The binder covers a patch of β-strands and adjoining loops on a DUF503 domain-containing protein from a candidate division WOR-3 bacterium. It is a largely polar surface, with histidines, glutamines, aspartates and an arginine alongside a few hydrophobic side chains. The binder is a nanobody of 120 residues.

Target sequence: MVSLNQEKERKFFIGVCNLDLHIHHCQSLKEKRRVIKSLEEKLKNRFNISCCEFGDLNLWQRAQLAAITCSNEMNVVNSVMKAIIKFIEQHSSVTIVSSECRIL

Starting nanobody: EVQLVESGGGLVQAGGSLRLSCAASGFTFRIKYVTWYRQAPGKEREWVAAITSNGKTKYADSVKGRFTISRDNSKNTVYLQMNSLKPEDTAVYYCNVYAKDEYGKGYDYWGQGTQVTVSS

Folding the sequences together gives this model.
């Protein structure tokens, strides 16, 4: 049964993806940061998102990356989150170790 | 106490096979990802193969079709089956484990390595 109280509904949806990444062939922290910065720039150029590296900052071959997007349509938020995953999965030097995506 | 023990290395003729094992024990963190690396004398450490906790595998181009990574969760062991070995596969092979604690902090663990020597 759906509630019929419609007078104050303003709806928007926030999608959050937390990604554990393995960066192949990195030999230094500087090299890792260059790869991650490039990936973040490519993602922001293709998708309406904000993103940052938030964990594993001192590991040469690991990164924990967060990406967020919002829309007034839930299906758009879900589409963007899936597209981010697919885009990263096609990267030859990066593997998604695990991902957790959810709508707030 | 965390322990990673590689085994299965040795001397083999070109065209032969070896199976390496990486046995993991003492982990209180969830193991997320297991990787094999190798390092030949005078060369940089090279990524070889990886397997995720849900069984997805990836391989370096130099070993595709010849090497197979697999795991046995009942034994907390990851295997690297190496077939059609070549002299250029000669190296110390290292097991690397990525694990996360309950707060999401990641940790890397390395084994001591096992020598693989492929003679012509």

All structures and outcomes here come from computer modelling, and none has been measured in an experiment. Numbering runs sequentially along each chain and follows no antibody scheme. Mutations are always in the binder, either in its framework or in its variable loops, CDR1, CDR2 and CDR3. Each variant is built on and compared with the reference, the best design so far.

## Variant 1: CDR1 and CDR3

Does Y33Q+K100E+D108Q compromise recognition of the target?

Prediction: Yes, recognition is severely compromised. In the starting binder, Y33 hydrogen-bonds to target H22, while K100 and D108 form salt bridges with target D20 and R62, respectively. The variant cannot be placed reliably on the target. Reversing one charge and neutralizing another plausibly hurts, but the loss of the tyrosine ring may contribute too.

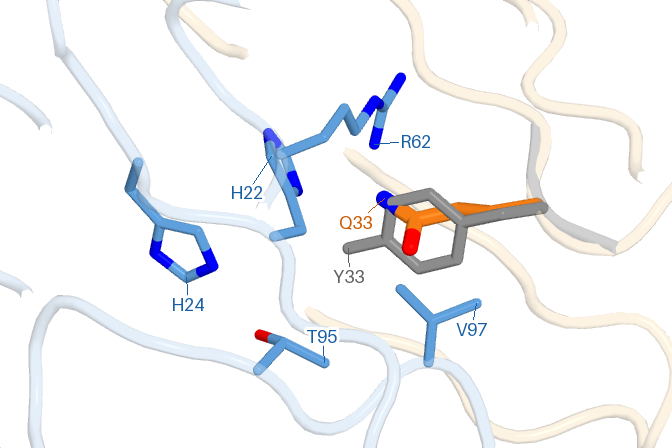
Y33Q overlaid on the reference pose near target H22, T95 and V97, with the old side chain gray, the new one orange and target residues blue. In every panel, a dashed line is a polar contact in that particular model; the discussion ignores those that don't recur across predictions.

## Variant 2: Larger side chains

Is K32R+Y33W+G106L bad news for binding?

Prediction: Yes, binding suffers greatly. Binder K32 only grazes the target, but Y33 rests against target H22, T95 and V97, and the backbone of G106 hydrogen-bonds to target D56. No dependable bound arrangement emerges for the variant, perhaps because the added bulk does not fit.

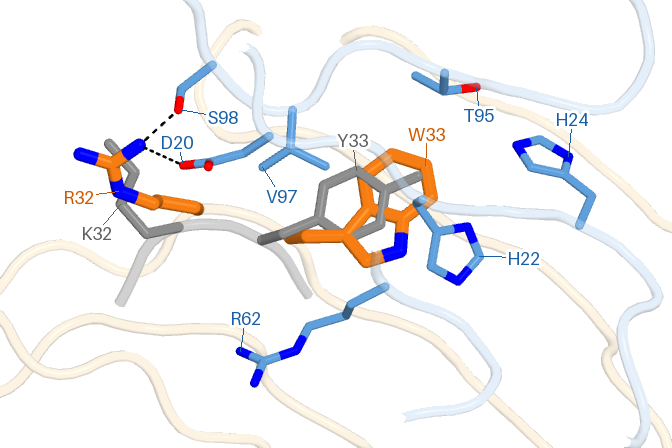
Y33W and K32R near target D20, H22, T95 and V97.

## Variant 3: Leucine at 32

Is K32L likely to make the binder stickier toward the target?

Prediction: Yes, likely stickier. Leucine removes a positive charge from CDR1, yet it brushes target D20, V97 and S98 just as lysine does, so the contacts do not explain the gain. K32L is carried forward in the new reference.

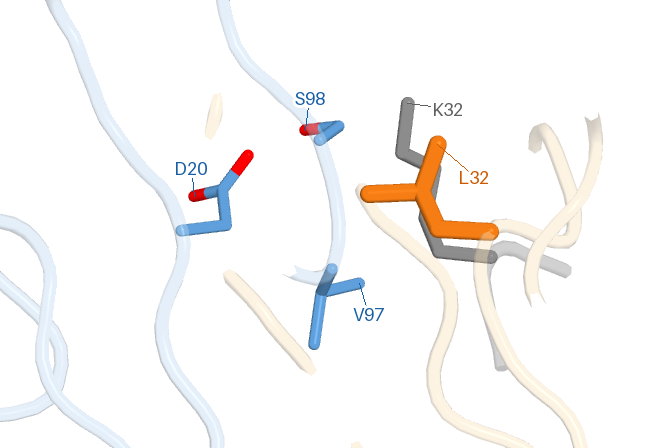
K32L beside target D20, V97 and S98.

## Variant 4: All three loops

Does Y33R+K58N+Y98I compromise recognition?

Prediction: Yes, recognition is compromised. The binder sits differently, with R33 pairing with target D56 but also lying near the like-charged target R62. Binder N58 gives up the lysine's contacts around target H24 and T95. Binder I98 leans on target L59 and R62, but lacks the hydroxyl that lets tyrosine hydrogen-bond to target D56 and Q64.

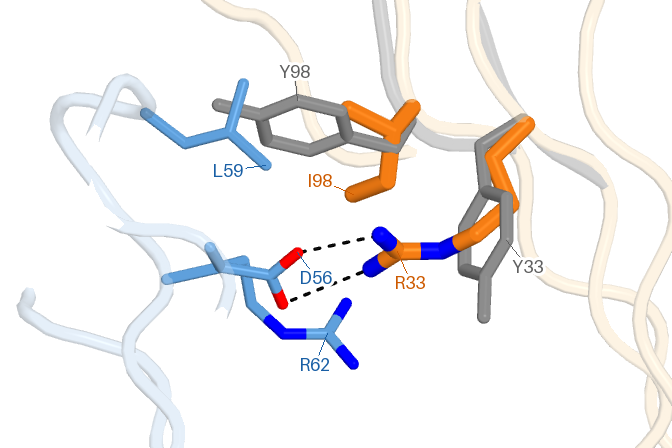
Y98I and Y33R near target D56, L59 and R62, with the old binder overlaid on the new pose.

## Variant 5: Threonine at 56

Is K56T bad news for binding?

Prediction: No, it is neutral news, with binding about the same. CDR2 loses its salt bridge to target E89, and neighbouring binder K58 loses some contacts, while binder Y33 gains packing against target R62. That salt bridge appears dispensable, but with no gain the reference keeps K56.

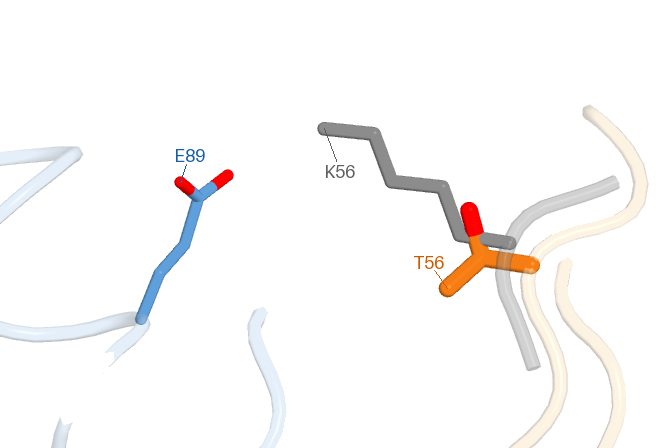
K56T beside target E89.

## Variant 6: CDR1 and CDR2

Is Y33R+K56I+K58R likely to make the binder stickier?

Prediction: No, likely far less sticky. The mutations replace the ring lying on target H22, the lysine paired with target E89 and the lysine against target H24 and T95. The variant has no trustworthy placement, so repulsion between binder R33 and target R62 is only a possible cause.

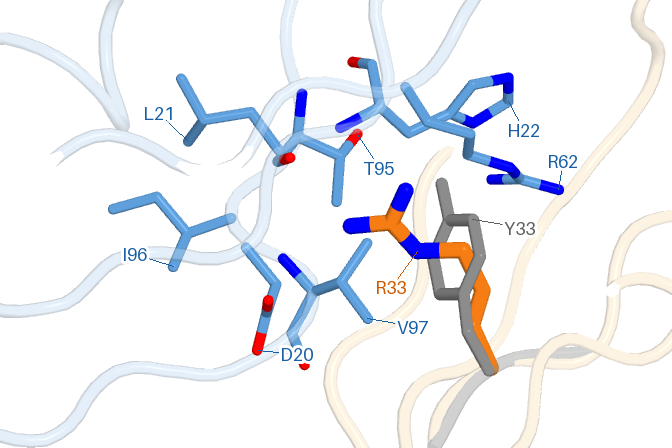
Y33R overlaid on the reference pose near target H22, R62, T95 and V97.

## Variant 7: Smaller side chains

Does R30S+Y33H+N54G compromise recognition of the target?

Prediction: No, recognition improves greatly. Binder H33 still lies against target H22 and V97, but trades the tyrosine's hydrogen bond to H22 for one to target R62, which it also packs against. Elsewhere, binder framework residues Y37 and W110 gain contact with target W60, and binder D108 adds a hydrogen bond to target Q61, while CDR2 loosens its hold.

Binder positions 30 and 54 make no lasting contact before or after. That points toward the histidine, although this variant alone cannot assign the credit. All three mutations join K32L in the new reference.

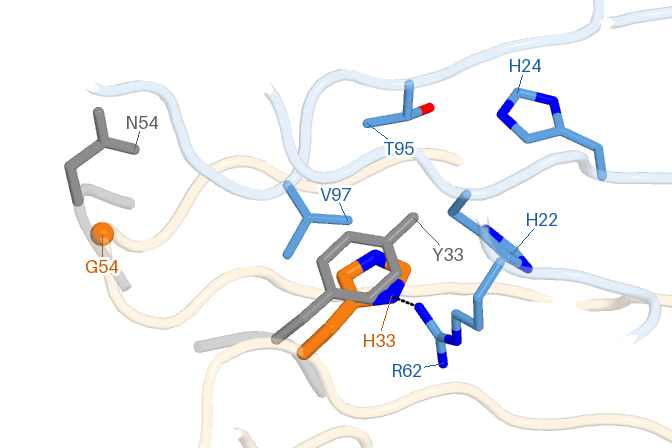
Y33H and N54G, shown with target H22, R62, T95 and V97.

## Variant 8: CDR2 and CDR3

Is K58S+N96S+Y107W bad news for binding?

Prediction: Yes, binding suffers. Binder K58 and Y107 only skim the target in the reference, whereas N96 hydrogen-bonds to target Q61 and R62. The shorter serine loses those bonds, and binder W110 slips off target Q61. Position 96 is the natural suspect, though it does not change alone.

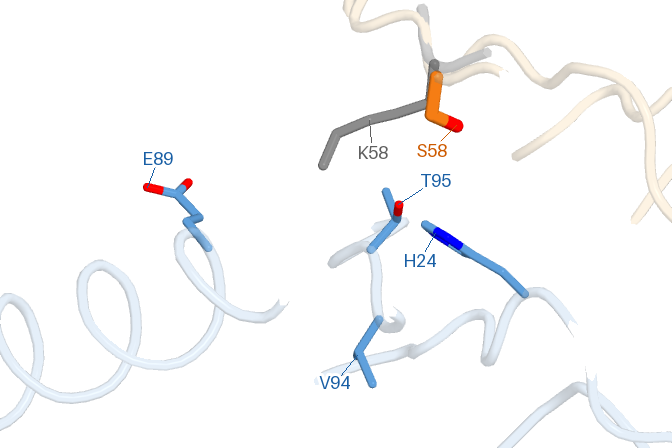
K58S near target H24, E89, V94 and T95.

## Variant 9: Tyrosine at 96

Is N96Y likely to make the binder stickier?

Prediction: No, likely far less sticky. A large ring replaces the compact amide that bonds to target Q61 and R62, and no convincing complex results. Together with the serine variant, this suggests that the site needs a polar group with about the reach of asparagine.

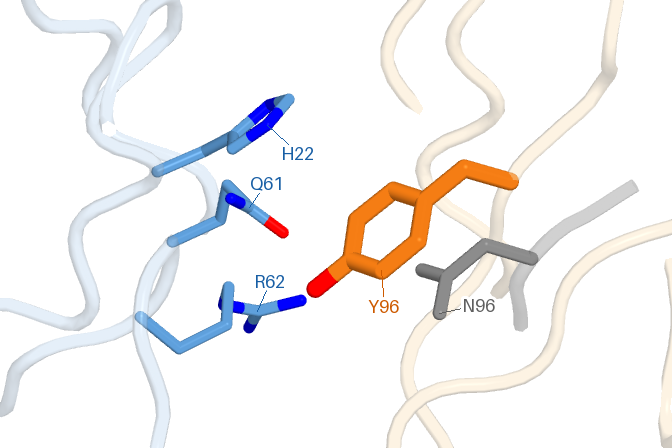
N96Y near target H22, Q61 and R62.

## Variant 10: Rearranging charges

Does K56L+G106R+D108Y compromise recognition?

Prediction: Yes, severely. Binder R106 forms a salt bridge with target D56, Y108 hydrogen-bonds to the same aspartate, and L56 stays peripheral. However, the bonds from binder D108 to target Q61 and R62 disappear, and binder Y98 loses its hold on target D56. The new contacts seem to displace more valuable ones.

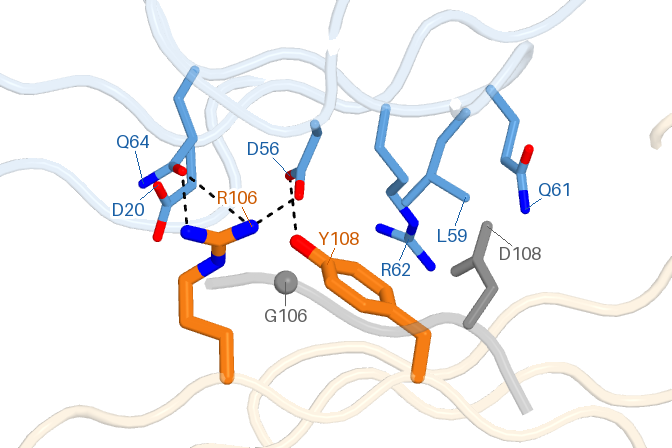
D108Y and G106R near target D56, L59, Q61, R62 and Q64.

## Variant 11: Tyrosine at 33

Is H33Y bad news for binding?

Prediction: Yes, binding suffers greatly. Tyrosine recovers its hydrogen bond to target H22 but gives up the histidine's bond to target R62. Binder Y37 also leaves target W60, and binder D108 and R45 lose hydrogen bonds to target Q61 and Q27, respectively. Because S30 and G54 remain, this reversal isolates the value of H33. Its smaller ring may let the framework settle against the target's loops.

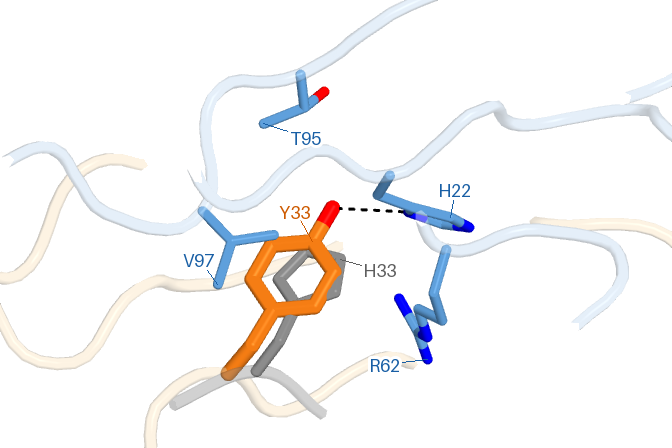
H33Y near target H22, R62, T95 and V97.

## Variant 12: Along CDR3

Is K105L+G106I+D108E likely to make the binder stickier?

Prediction: No, likely much less sticky. In the reference, binder K105 is marginal, the G106 backbone bonds to target D56, and D108 pairs with target R62. The variant's position on the target is unresolved. Glutamate keeps the charge but lengthens the side chain, and isoleucine restricts a backbone that glycine leaves flexible, so either could upset the fit.

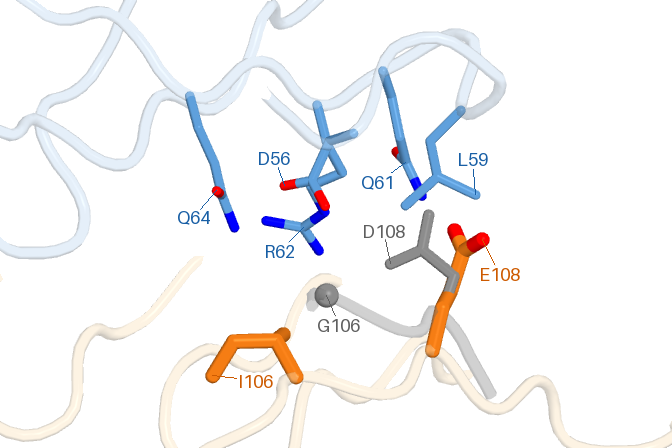
G106I and D108E overlaid on the reference pose near target D56, Q61 and R62.

## Variant 13: Leucine at 35

Does T35L compromise recognition of the target?

Prediction: Yes, by a wide margin. Binder T35 lightly touches target H22 and R62. Leucine packs against H22, but binder H33 and W110 lose their packing against target R62 and Q61, respectively. A small residue here may be useful for the room it leaves its neighbours.

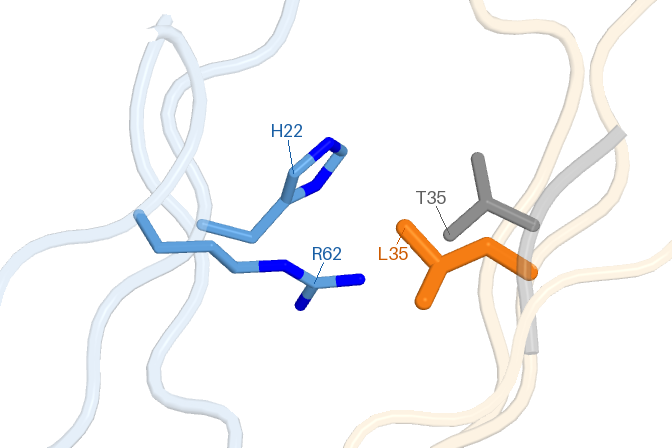
T35L beside target H22 and R62.

## Variant 14: Adding aspartates

Is K56T+N96D+G106D bad news for binding?

Prediction: Yes, very bad news. No reliable complex is found. K56T is neutral on an earlier reference, so suspicion falls on CDR3. Binder D96 lacks the amide that bonds to target Q61 and R62, and D106 would put a negative charge near target D56.

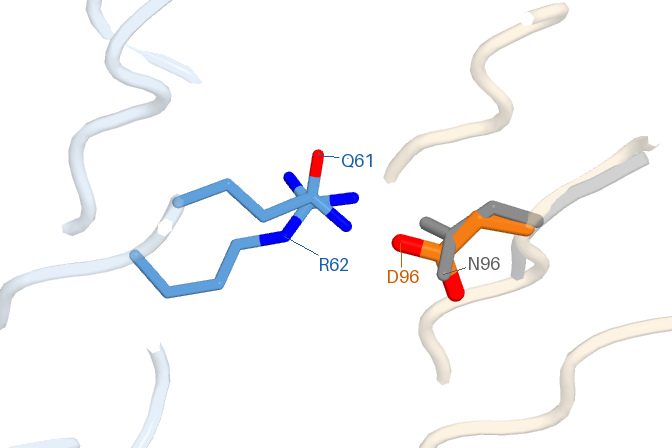
N96D overlaid on the reference pose beside target Q61 and R62.

## Variant 15: Serine at 108

Is D108S likely to make the binder stickier?

Prediction: No, likely far less sticky. Serine touches target L59 but keeps neither the salt bridge to target R62 nor the hydrogen bond to target Q61. Binder Y37 and W110 also come away from target W60, suggesting that the aspartate helps secure this whole region of the interface.

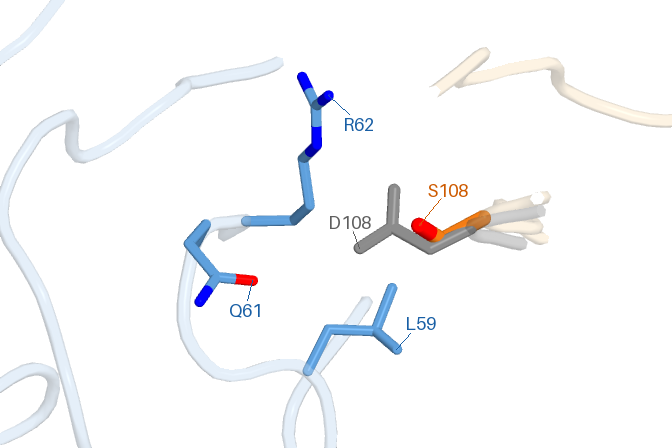
D108S near target L59, Q61 and R62.

## Variant 16: Valine at 98

Does Y98V compromise recognition?

Prediction: Yes, recognition falls sharply. Binder Y98 lies against target D56 and R62 while hydrogen-bonding to target D56 and Q64. With valine, the binder has no well-defined seat, probably because the short hydrophobic side chain supplies neither the ring's reach nor its hydroxyl.

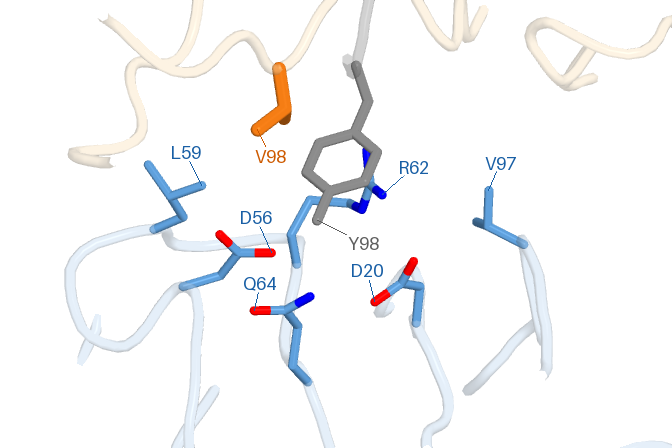
Y98V near target D56, R62 and Q64.

## Variant 17: Proline at 107

Is Y107P bad news for binding?

Prediction: Yes, binding suffers badly. Binder Y107 only grazes target L59, so its contacts hardly explain why the variant cannot be placed with confidence. Proline constrains the backbone and removes its NH group, which could distort the loop between binder G106 and D108.

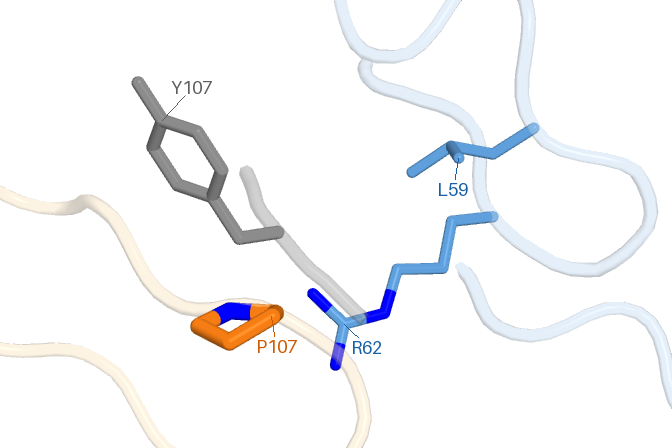
Y107P beside target L59 and R62.

## Variant 18: A mutation in each loop

Is H33Y+G54S+Y103G likely to make the binder stickier?

Prediction: No, likely much less sticky. Binder positions 54 and 103 have no persistent target contact in either form. Binder Y33 touches target R62 without hydrogen-bonding to it, and the binder again loses packing against target W60 and the bond from D108 to target Q61. This resembles H33Y alone, which could account for the drop.

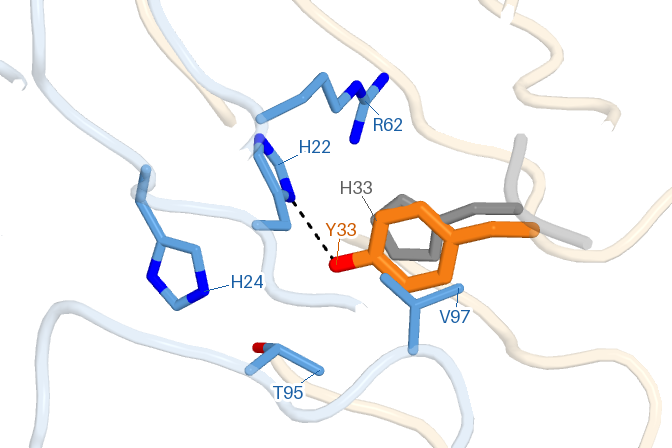
H33Y near target H22, H24, R62, T95 and V97.

## Variant 19: Positions 32, 33 and 100

Does L32F+H33G+K100T compromise recognition of the target?

Prediction: Yes, recognition is heavily compromised. Glycine removes the ring that meets target H22, R62 and V97, threonine removes the charge paired with target D20, and phenylalanine enlarges a lightly touching residue. No credible bound arrangement remains, and the three effects cannot be separated.

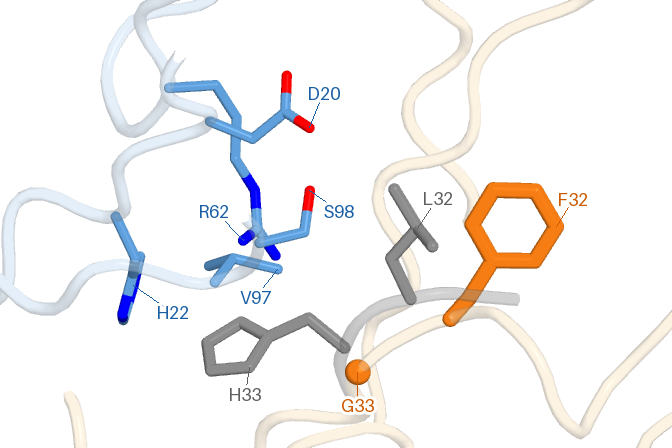
H33G and L32F overlaid on the reference pose near target D20, H22, R62 and V97.

## What the target wants

The best design overall is variant 7, which carries R30S+K32L+Y33H+N54G relative to the start. Its interface is modelled with confidence, and it is predicted to bind far better than the starting nanobody.

Final nanobody: EVQLVESGGGLVQAGGSLRLSCAASGFTFSILHVTWYRQAPGKEREWVAAITSGGKTKYADSVKGRFTISRDNSKNTVYLQMNSLKPEDTAVYYCNVYAKDEYGKGYDYWGQGTQVTVSS

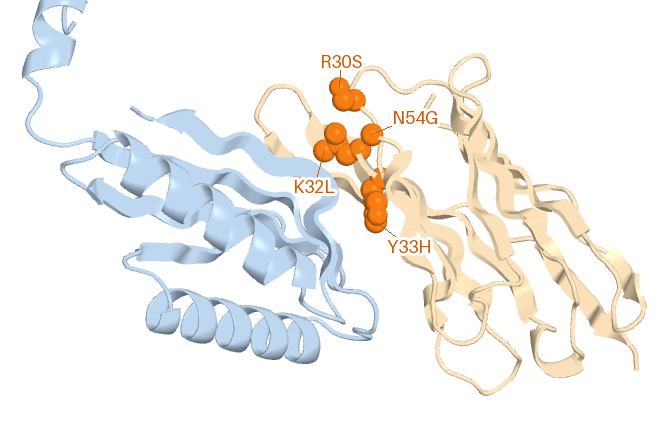
The whole final complex, with the target pale blue, the binder pale orange and the side chains that differ from the start as orange spheres.

The predictions favor a binder that surrounds target R62 and its neighbour Q61 with closely fitted polar groups. These are a compact histidine ring at 33, an asparagine amide at 96, an aspartate at 108, and a tyrosine at 98 that also reaches target D56 and Q64. A single substitution at any of these positions is enough for a large predicted loss with the replacements tried.

Around that centre, the binder's aromatic framework supplies packing, with Y37 and W110 against target W60 and Q61, and W47 against target H22, H24 and H25. Binder K100 offers a positive charge to target D20, and the backbones of G104 and G106 bond to target Q64 and D56. These look worth keeping, although none is tested alone. At the edge, leucine is favored over lysine at binder position 32, and the salt bridge to target E89 appears optional.

The predictions disfavor extra bulk at binder positions 35 and 96, tyrosine at 33, proline at 107, and combinations that replace G106 or give up the charges facing target D20 and R62. Above all, they favor preserving the fit around target W60, Q61 and R62 over adding contacts at its expense.